# Replacements in a minibinder against a histone family DNA-binding protein

Target, histone family protein DNA-binding protein: MPGKTELINQVAERTGMTKSQVQKVFEEMLSEIRSSLEKGEDVIIRGFGTFKVTERSPRKGRNPRTGEEIEIPGGKRVTFRMSK

Starting binder: GEEEYEVEMDFDFKDKKPYYRLIIILKNSKKSIEEIERKLKELLKDEDVDIEIYEDLDGDDKDGLLVIIRFKGDEDPNDIIFFQILIQYILAQ

Computed backbone of the complex, before any changes:
């Protein structure tokens, strides 16, 4: 499975940019996406997908092996959908 | 069928740091728990994470599951965006 580093290397090779240049752009893109989502704003990348900020109720689960229960607090959650 | 799962990211906007989490809600999944665990462990093998699987007590389906992935590292926020995309893609296969 290619990770962030492998993707950066492949893009650098295909574009002729340095790995450092590609890494900087990649990190700044992710940082801007995260910043927008933290403000509660959806992020639409046409042709790729949409991050959507939604409000969710609390949700409970139980570990079937131990009986331990958890609660995921309500609040803002982010979903992602690929474009068609 | 309908979507068998949903991948959500939980932000903690008030605390600067404890955890960012990925929450996978499985509804009537056709994949076994073992298959899901295997795929997630392979994807996240280089990450400092806890993966826990729970019965979904608030879901409509009595066989529903919650898979909680907690990232325990210091630097995390941008990589979680990347992993949310990857996990959604992997589970759709």
């Amino acid at each position: 499975m290619p990770g962030k580093t492998e993707l950066i290397n492949q893009v650098a090779e295909r574009t002729g940019m340095t790995k450092s240049q590609v890494q900087k752009v990649f990190e700044e893109m992710l940082s801007e996406i995260r910043s927008s989502l933290e403000k509660g704003e959806d992020v639409i990348i046409r042709g790729f997908g949409t991050f959507k900020v939604t409000e969710r109720s609390p949700r409970k689960g139980r570990n079937p092996r131990t009986g331990e229960e958890i609660e995921i607090p309500g609040g803002k959650r982010v979903t992602f959908r690929m474009s068609k | 069928g309908e979507e068998e799962y949903e991948v959500e990211m939980d932000f903690d906007f008030k605390d600067k740091k404890p955890y960012y989490r990925l929450i996978i809600i499985l509804k009537n999944s056709k994949k076994s728990i073992e298959e899901i665990e295997r795929k997630l462990k392979e994807l996240l093998k280089d990450e400092d994470v806890d993966i826990e699987i729970y019965e979904d007590l608030d879901g409509d389906d009595k066989d529903g599951l919650l898979v909680i992935i907690r990232f325990k590292g210091d630097e995390d926020p941008n990589d979680i965006i990347f992993f949310q995309i990857l996990i959604q893609y992997i589970l759709a296969q």

All structures and effects on binding here are computed predictions, not measurements.

## E8N, Y54G, I68M and F82Y

In the starting binder, Glu8 forms salt bridges with target Arg56 and Arg77, and Tyr54 lies against target Gly61, Arg62, Asn63 and Ile70. Ile68 touches target Ile72, while Phe82 meets target Gly3, Lys4, Leu7 and Phe26.

The variant is predicted to bind more weakly and is dropped. Asn8 loses both bridges, Gly54 only grazes the target, and Met68 keeps its contact. Tyr82 gains backbone hydrogen bonds but leaves target Phe26. Lost charge pairing and lost packing could both contribute.

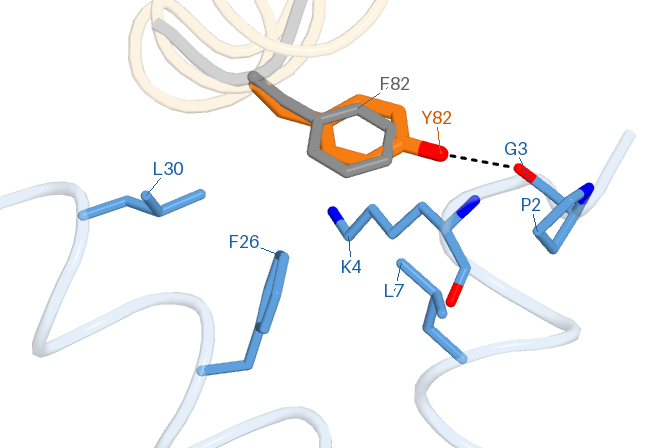
F82Y near target Lys4, Leu7 and Phe26, with the old side chain gray, the new one orange and target residues blue. Each close-up shows one of several predicted models, with close polar atoms joined by dashes; the discussion ignores those that don't recur across predictions.

## G59Y and I85W

The binder's Gly59 brushes target Arg59, and Ile85 sits against target Phe48, Phe51 and Phe80.

The pair is predicted to be harmless but brings no gain, so the parent stays. Tyr59 remains peripheral, and Trp85 keeps target Phe48 and Phe80 but loses Phe51. Extra bulk apparently buys nothing here.

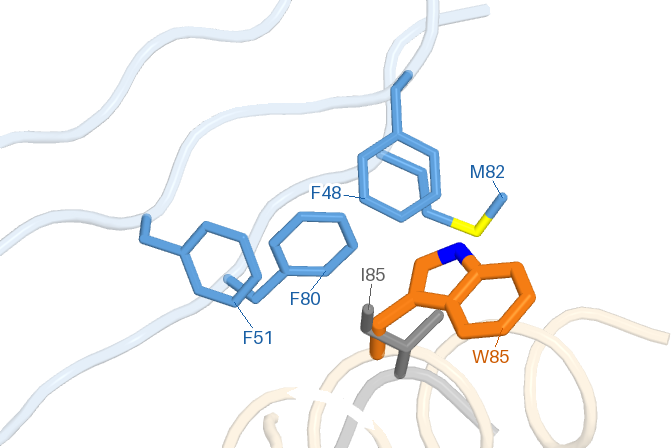
I85W beside target Phe48, Phe51 and Phe80.

## D10N and I23V

Binder Asp10 lightly touches target Ile72 and Lys76, while Ile23 rests on target Ile72 and Arg77.

These replacements are computed to be unfavorable and are discarded. Neither new residue holds a contact, and binder Met9 loses its backbone hydrogen bond to target Val78. Shortening one side chain and neutralizing the other may loosen the pairing of binder and target strands.

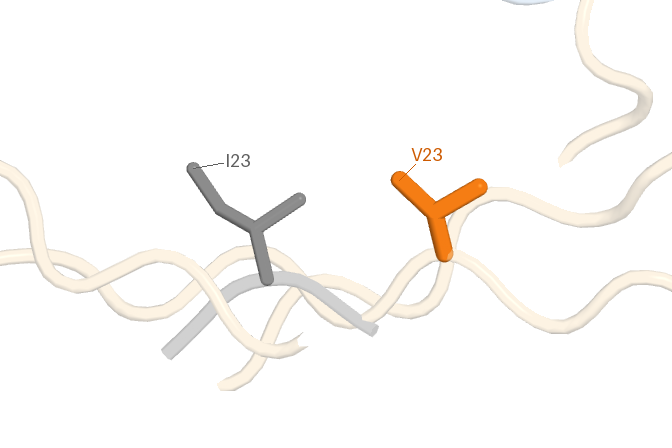
I23V, with the old binder laid onto the new pose and no target residue close enough to draw.

## Y5V and D76K

Neither Tyr5, in the binder's first strand, nor Asp76, in a loop, has a persistent target contact.

The variant is predicted to bind more tightly and becomes the parent. Val5 still makes no contact, and Lys76 sits near target Lys4, a like charge. The contacts do not explain the gain.

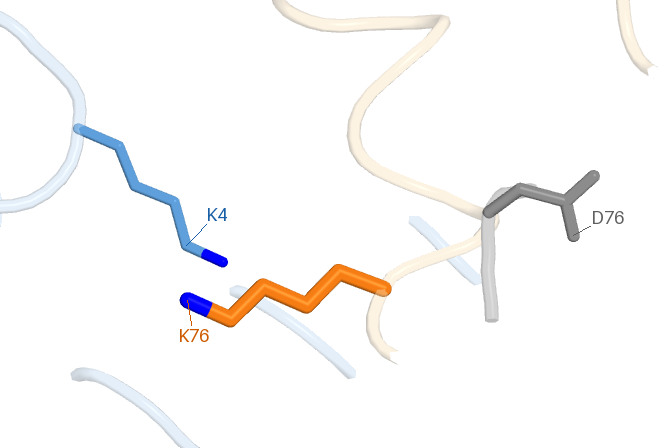
D76K near target Lys4, with the old binder laid onto the new pose.

## Q88A

Gln88, in the binder's second helix, makes only glancing contact with target Phe80 in this parent.

This single replacement is predicted to be helpful and is carried forward. Ala88 nestles against target Phe80 and Met82. Binder Val7 also gains a backbone hydrogen bond to target Phe80, and Glu6 now lies against target Arg81. A small nonpolar side chain probably suits this greasy surface and lets the neighboring strands settle together.

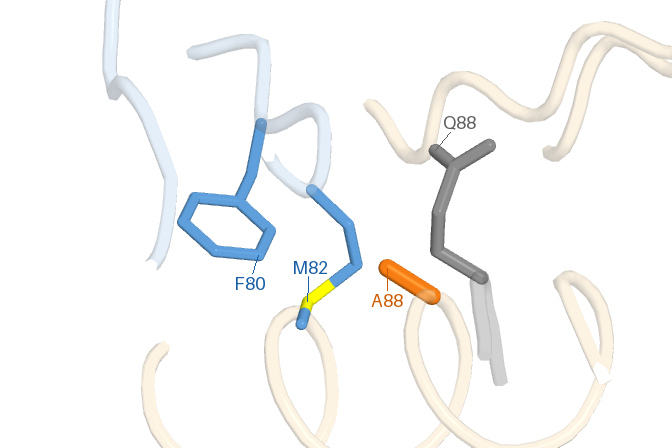
Q88A beside target Phe80 and Met82.

## E6Q, F11G, L43M and I81N

Binder Glu6 pairs with target Arg56 and Arg81. Phe11 covers a patch including target Leu37, Val53 and Val78, and bonds through its backbone to target Lys76. Leu43 touches target Met1, and Ile81 meets target Arg34 and Phe51.

The predicted effect is very harmful, and the parent stands. Gln6 keeps only a hydrogen bond to target Arg56, Gly11 and Met43 lose their contacts, and Asn81 retains just target Phe51. Removing the Phe11 ring looks costly, although the four effects cannot be separated.

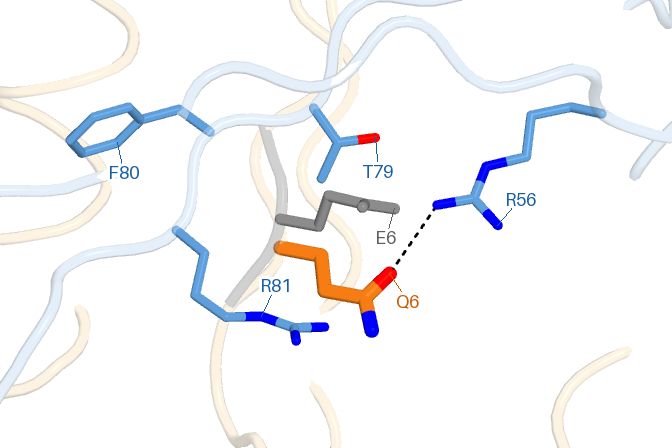
E6Q near target Arg56, Thr79 and Arg81.

## G59S, L66I, Q84M and I85V

Binder Gly59 skims target Arg59, and Leu66 leans on the same arginine. Gln84 hydrogen-bonds to the backbone of target Val78, and Ile85 contacts target Phe48, Phe51 and Phe80.

The combination is computed to be favorable, and all four enter the parent. Ser59 stays marginal, while Ile66 adds target Ile72. Met84 trades the hydrogen bond for packing against target Val78 and Thr79, and Val85 still reaches all three phenylalanines. A better nonpolar fit is plausible, but no single replacement can take the credit.

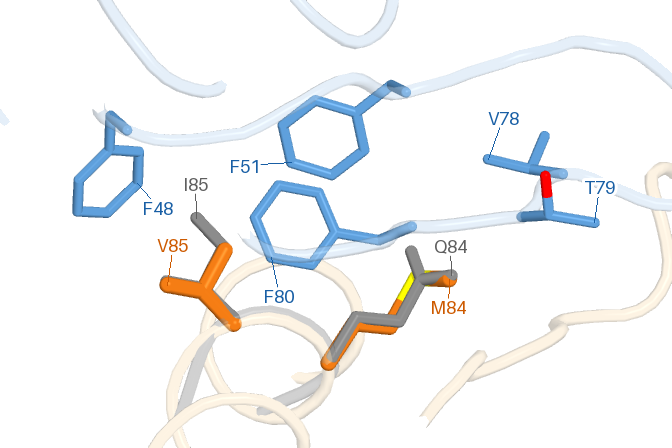
I85V and Q84M with target Phe48, Phe51, Val78, Thr79 and Phe80.

## E3Y, V7K, F11L and L43I

Binder Glu3, Val7 and Phe11 make backbone-mediated hydrogen bonds with target Lys84, Phe80 and Lys76, respectively. Phe11 also fills the patch around target Leu37, while Leu43 just reaches target Met1.

Predicted binding is much weaker, so none is kept. All four new residues lack stable contacts, and binder Glu6 loses its bridge to target Arg56. The first strand seems to loosen, perhaps because leucine cannot replace a broad ring or because lysine suits a strand beside so many arginines poorly.

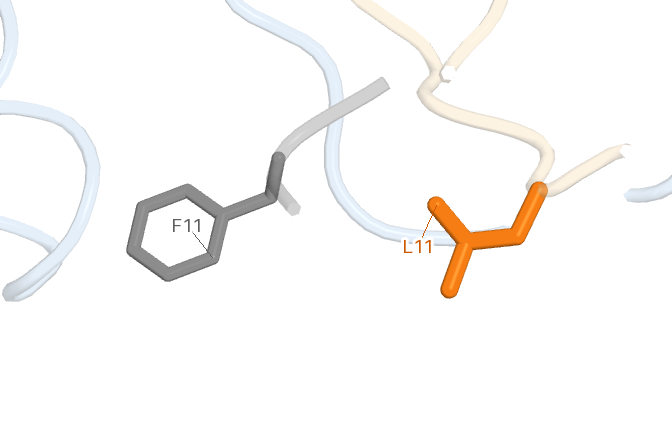
F11L, with the old binder laid onto the new pose and no target residue close enough to draw.

## D10L and F82L

In this parent, Asp10 forms a salt bridge with target Arg77, and Phe82 touches target Lys4, Leu7 and Phe26.

Together the replacements are predicted to be harmful and are set aside. Leu10 touches target Arg77 without pairing its charge, and Leu82 loses target Leu7. Binder Phe11 also slips off target Leu37, Glu38 and Val53, suggesting that the bridge helps position its neighbor.

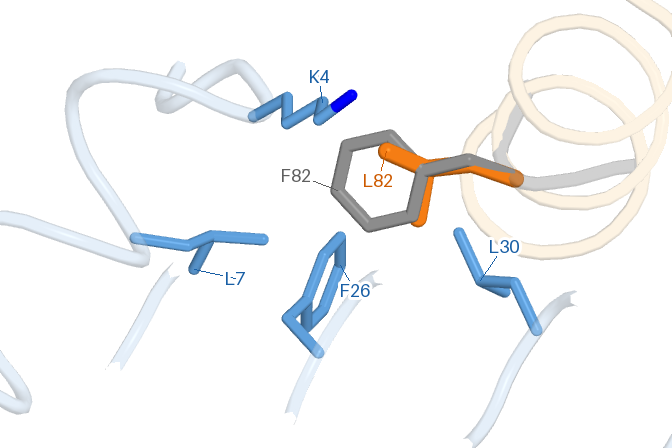
F82L near target Lys4, Leu7 and Phe26.

## E8L, F13G, I53L and D58E

Binder Glu8 bridges target Arg56 and Arg77, and Phe13 lies on target Arg34, Leu37, Glu38 and Val78. Ile53 grazes target Pro64, while Asp58 touches target Arg59 and bonds to the backbone of target Lys60.

This set is computed to be strongly unfavorable and is rejected. Leu8 preserves the packing but neither bridge, and Gly13 loses contact. Leu53 stays marginal, and Glu58 loses the hydrogen bond. The missing charge and ring are the likeliest causes.

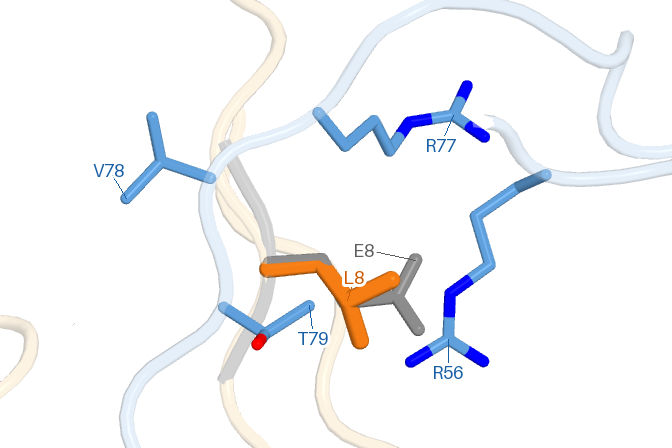
E8L beside target Arg56, Arg77 and Thr79.

## E55K and K72D

Binder Glu55 holds target Arg62 through a backbone hydrogen bond and a salt bridge, and touches target Pro64. Binder Lys72 has no lasting contact.

Predicted binding is about the same, and the parent remains. Lys55 retains only the backbone bond, and Asp72 stays clear of the target. The bridge may be dispensable, unless the second replacement compensates.

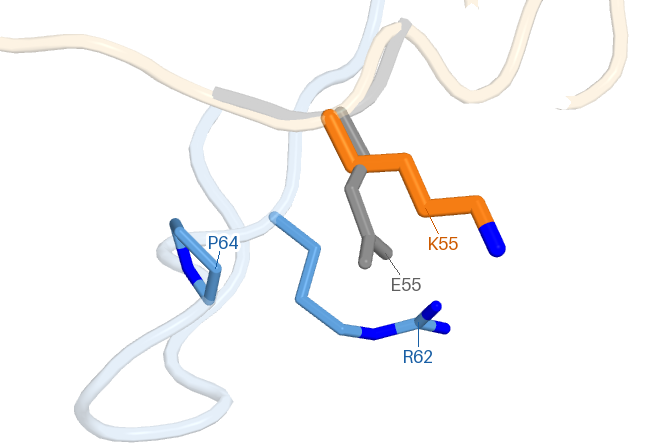
E55K near target Arg62 and Pro64.

## E55K

Here binder Glu55, the partner of target Arg62, is replaced alone.

The charge reversal is predicted to be harmless, though it is not adopted. The backbone bond again survives, so no compensation is needed. This position probably contributes mainly through its main chain.

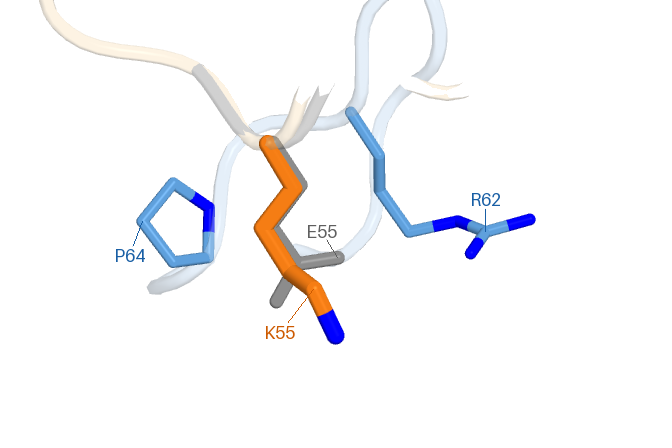
E55K alone, with target Arg62 and Pro64.

## F82L

Binder Phe82, which contacts target Lys4, Leu7 and Phe26, now changes by itself.

The computed effect is neutral, leaving the parent in place. Leu82 keeps target Lys4 and Phe26, which apparently suffices. That points to D10L, alone or in combination, as the source of the earlier pair's loss.

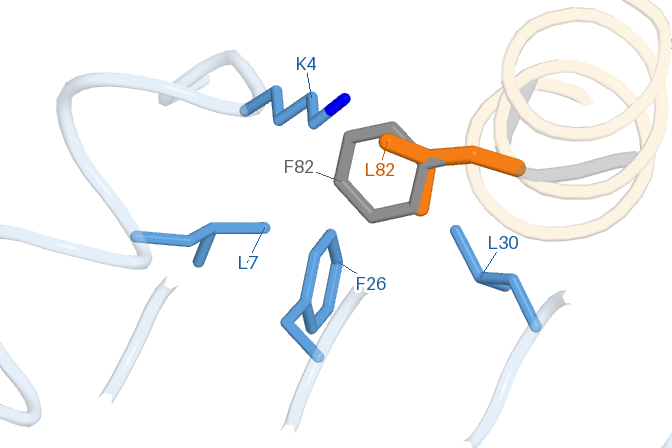
F82L alone, with target Lys4, Leu7 and Phe26.

## R38E and D50E

Binder Arg38, in the first helix, and Asp50, in the third strand, make no consistent target contact.

These replacements are predicted to be harmless and are not retained. Neither glutamate engages the target, so added negative charge seems to do little away from the interface.

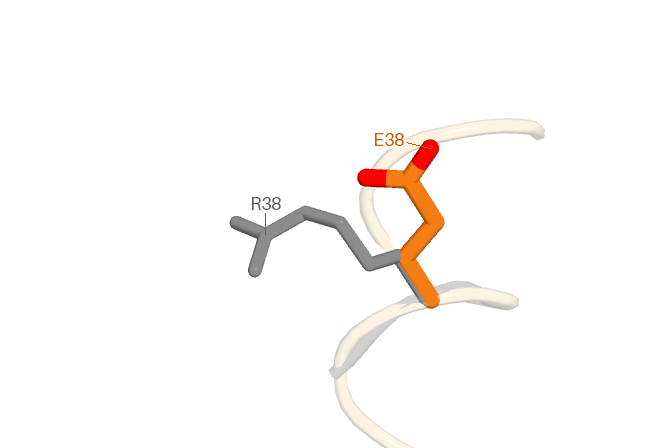
R38E, with no target residue close enough to draw.

## E2P, E8D, E55T and Y89F

Binder Glu2 brushes target Lys84, Glu8 pairs with target Arg56 and Arg77, Glu55 holds target Arg62, and Tyr89 touches target Met1 and Met82.

The variant is predicted to bind far more weakly and is abandoned. Pro2 makes no contact, Thr55 keeps the backbone bond, and Phe89 loses target Met1. Asp8 forms neither bridge despite its charge, and binder Phe11 leaves target Leu37 and Glu38. Aspartate may be too short, though the other replacements could share the blame.

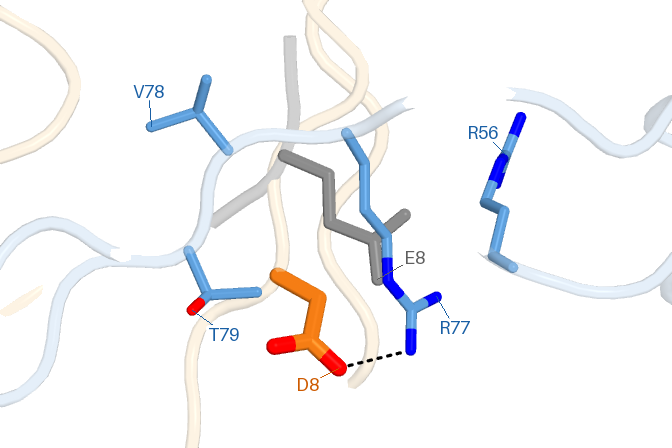
E8D near target Arg56, Arg77 and Thr79.

## I53V

Ile53, in the binder's third strand, only skims target Pro64.

Predicted binding is essentially unchanged, so the parent stays. Val53 is equally peripheral, and the missing methyl group seems unimportant.

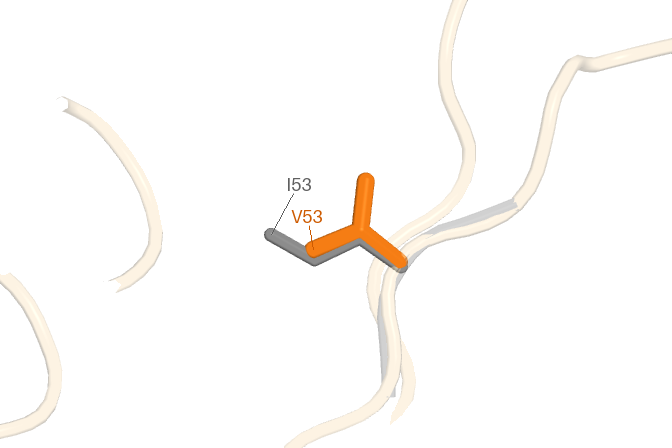
I53V, with no target residue close enough to draw.

## D10L and E75A

Binder Asp10 pairs with target Arg77, whereas Glu75 has no regular partner on the target.

The pair is computed to be unfavorable and is left out. Ala75 makes no contact. Leu10 again forfeits the bridge, and binder Phe11 again loses target Leu37, Glu38 and Val53. The repeated pattern implicates D10L, although it is never tested alone.

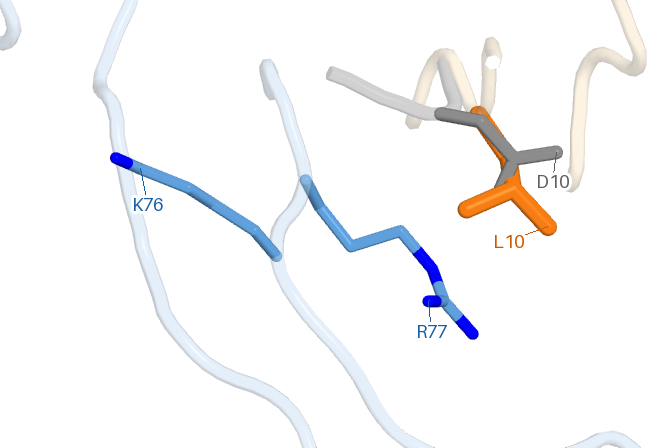
D10L beside target Lys76 and Arg77.

## E6Q, P77L, M84Y and V85I

Binder Glu6 bridges target Arg56 and Arg81, and Pro77 touches target Arg34. Met84 rests on target Val78 and Thr79, and Val85 on target Phe48, Phe51 and Phe80.

This combination is predicted to be severely harmful and is not kept. No reliable bound arrangement emerges, so new contacts cannot be read. Lost charge or crowding by larger side chains might be responsible, though isoleucine fits position 85 in earlier parents.

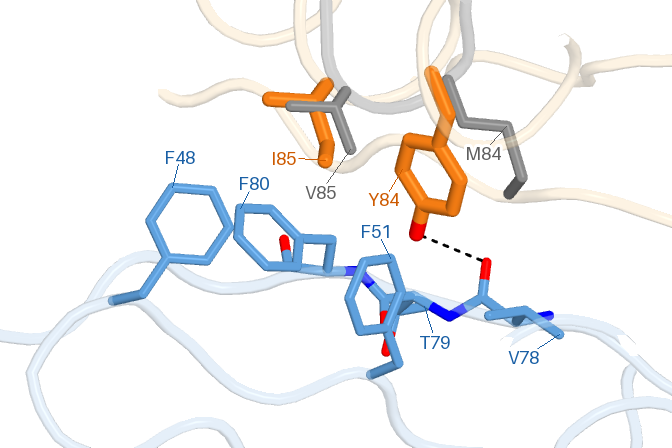
M84Y and V85I with target Phe48, Phe51, Val78, Thr79 and Phe80.

## The resulting design and what the target wants

The best design carries Y5V, G59S, L66I, D76K, Q84M, I85V and Q88A. It has a confidently modelled interface and is predicted to bind much more tightly than the start.

Final binder: GEEEVEVEMDFDFKDKKPYYRLIIILKNSKKSIEEIERKLKELLKDEDVDIEIYEDLDSDDKDGLIVIIRFKGDEKPNDIIFFMVLIAYILAQ

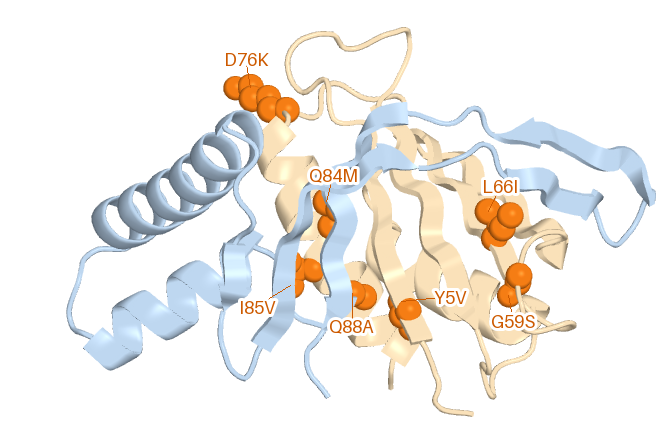
The final complex, with the target pale blue, the binder pale orange and changed side chains as orange spheres.

The predictions favor a first binder strand whose backbone, at Val7, Met9 and the following Phe11, pairs with target Phe80, Val78 and Lys76. Acidic Glu6, Glu8 and Asp10 complement target Arg56, Arg77 and Arg81, with glutamate's reach apparently useful at position 8. Aromatic Phe11 and Phe13 cover the patch around target Leu37 and Val78. Every variant altering these acids or rings fares worse, although always alongside other replacements.

On the binder's second helix, the predictions favor nonpolar side chains of modest size: Ile81 and Val85 against the target's phenylalanine cluster, Met84 on target Val78, and especially Ala88 against target Phe80 and Met82, the only gain traced to one replacement. Position 82 accepts phenylalanine or leucine.

Binder residues 54 to 58 follow the target's arm around Arg59 to Arg62, where the backbone bond at position 55 seems to matter more than its charge. The predictions argue against neutralizing or shortening the first strand's acids, or stripping the rings from positions 11, 13 and 54.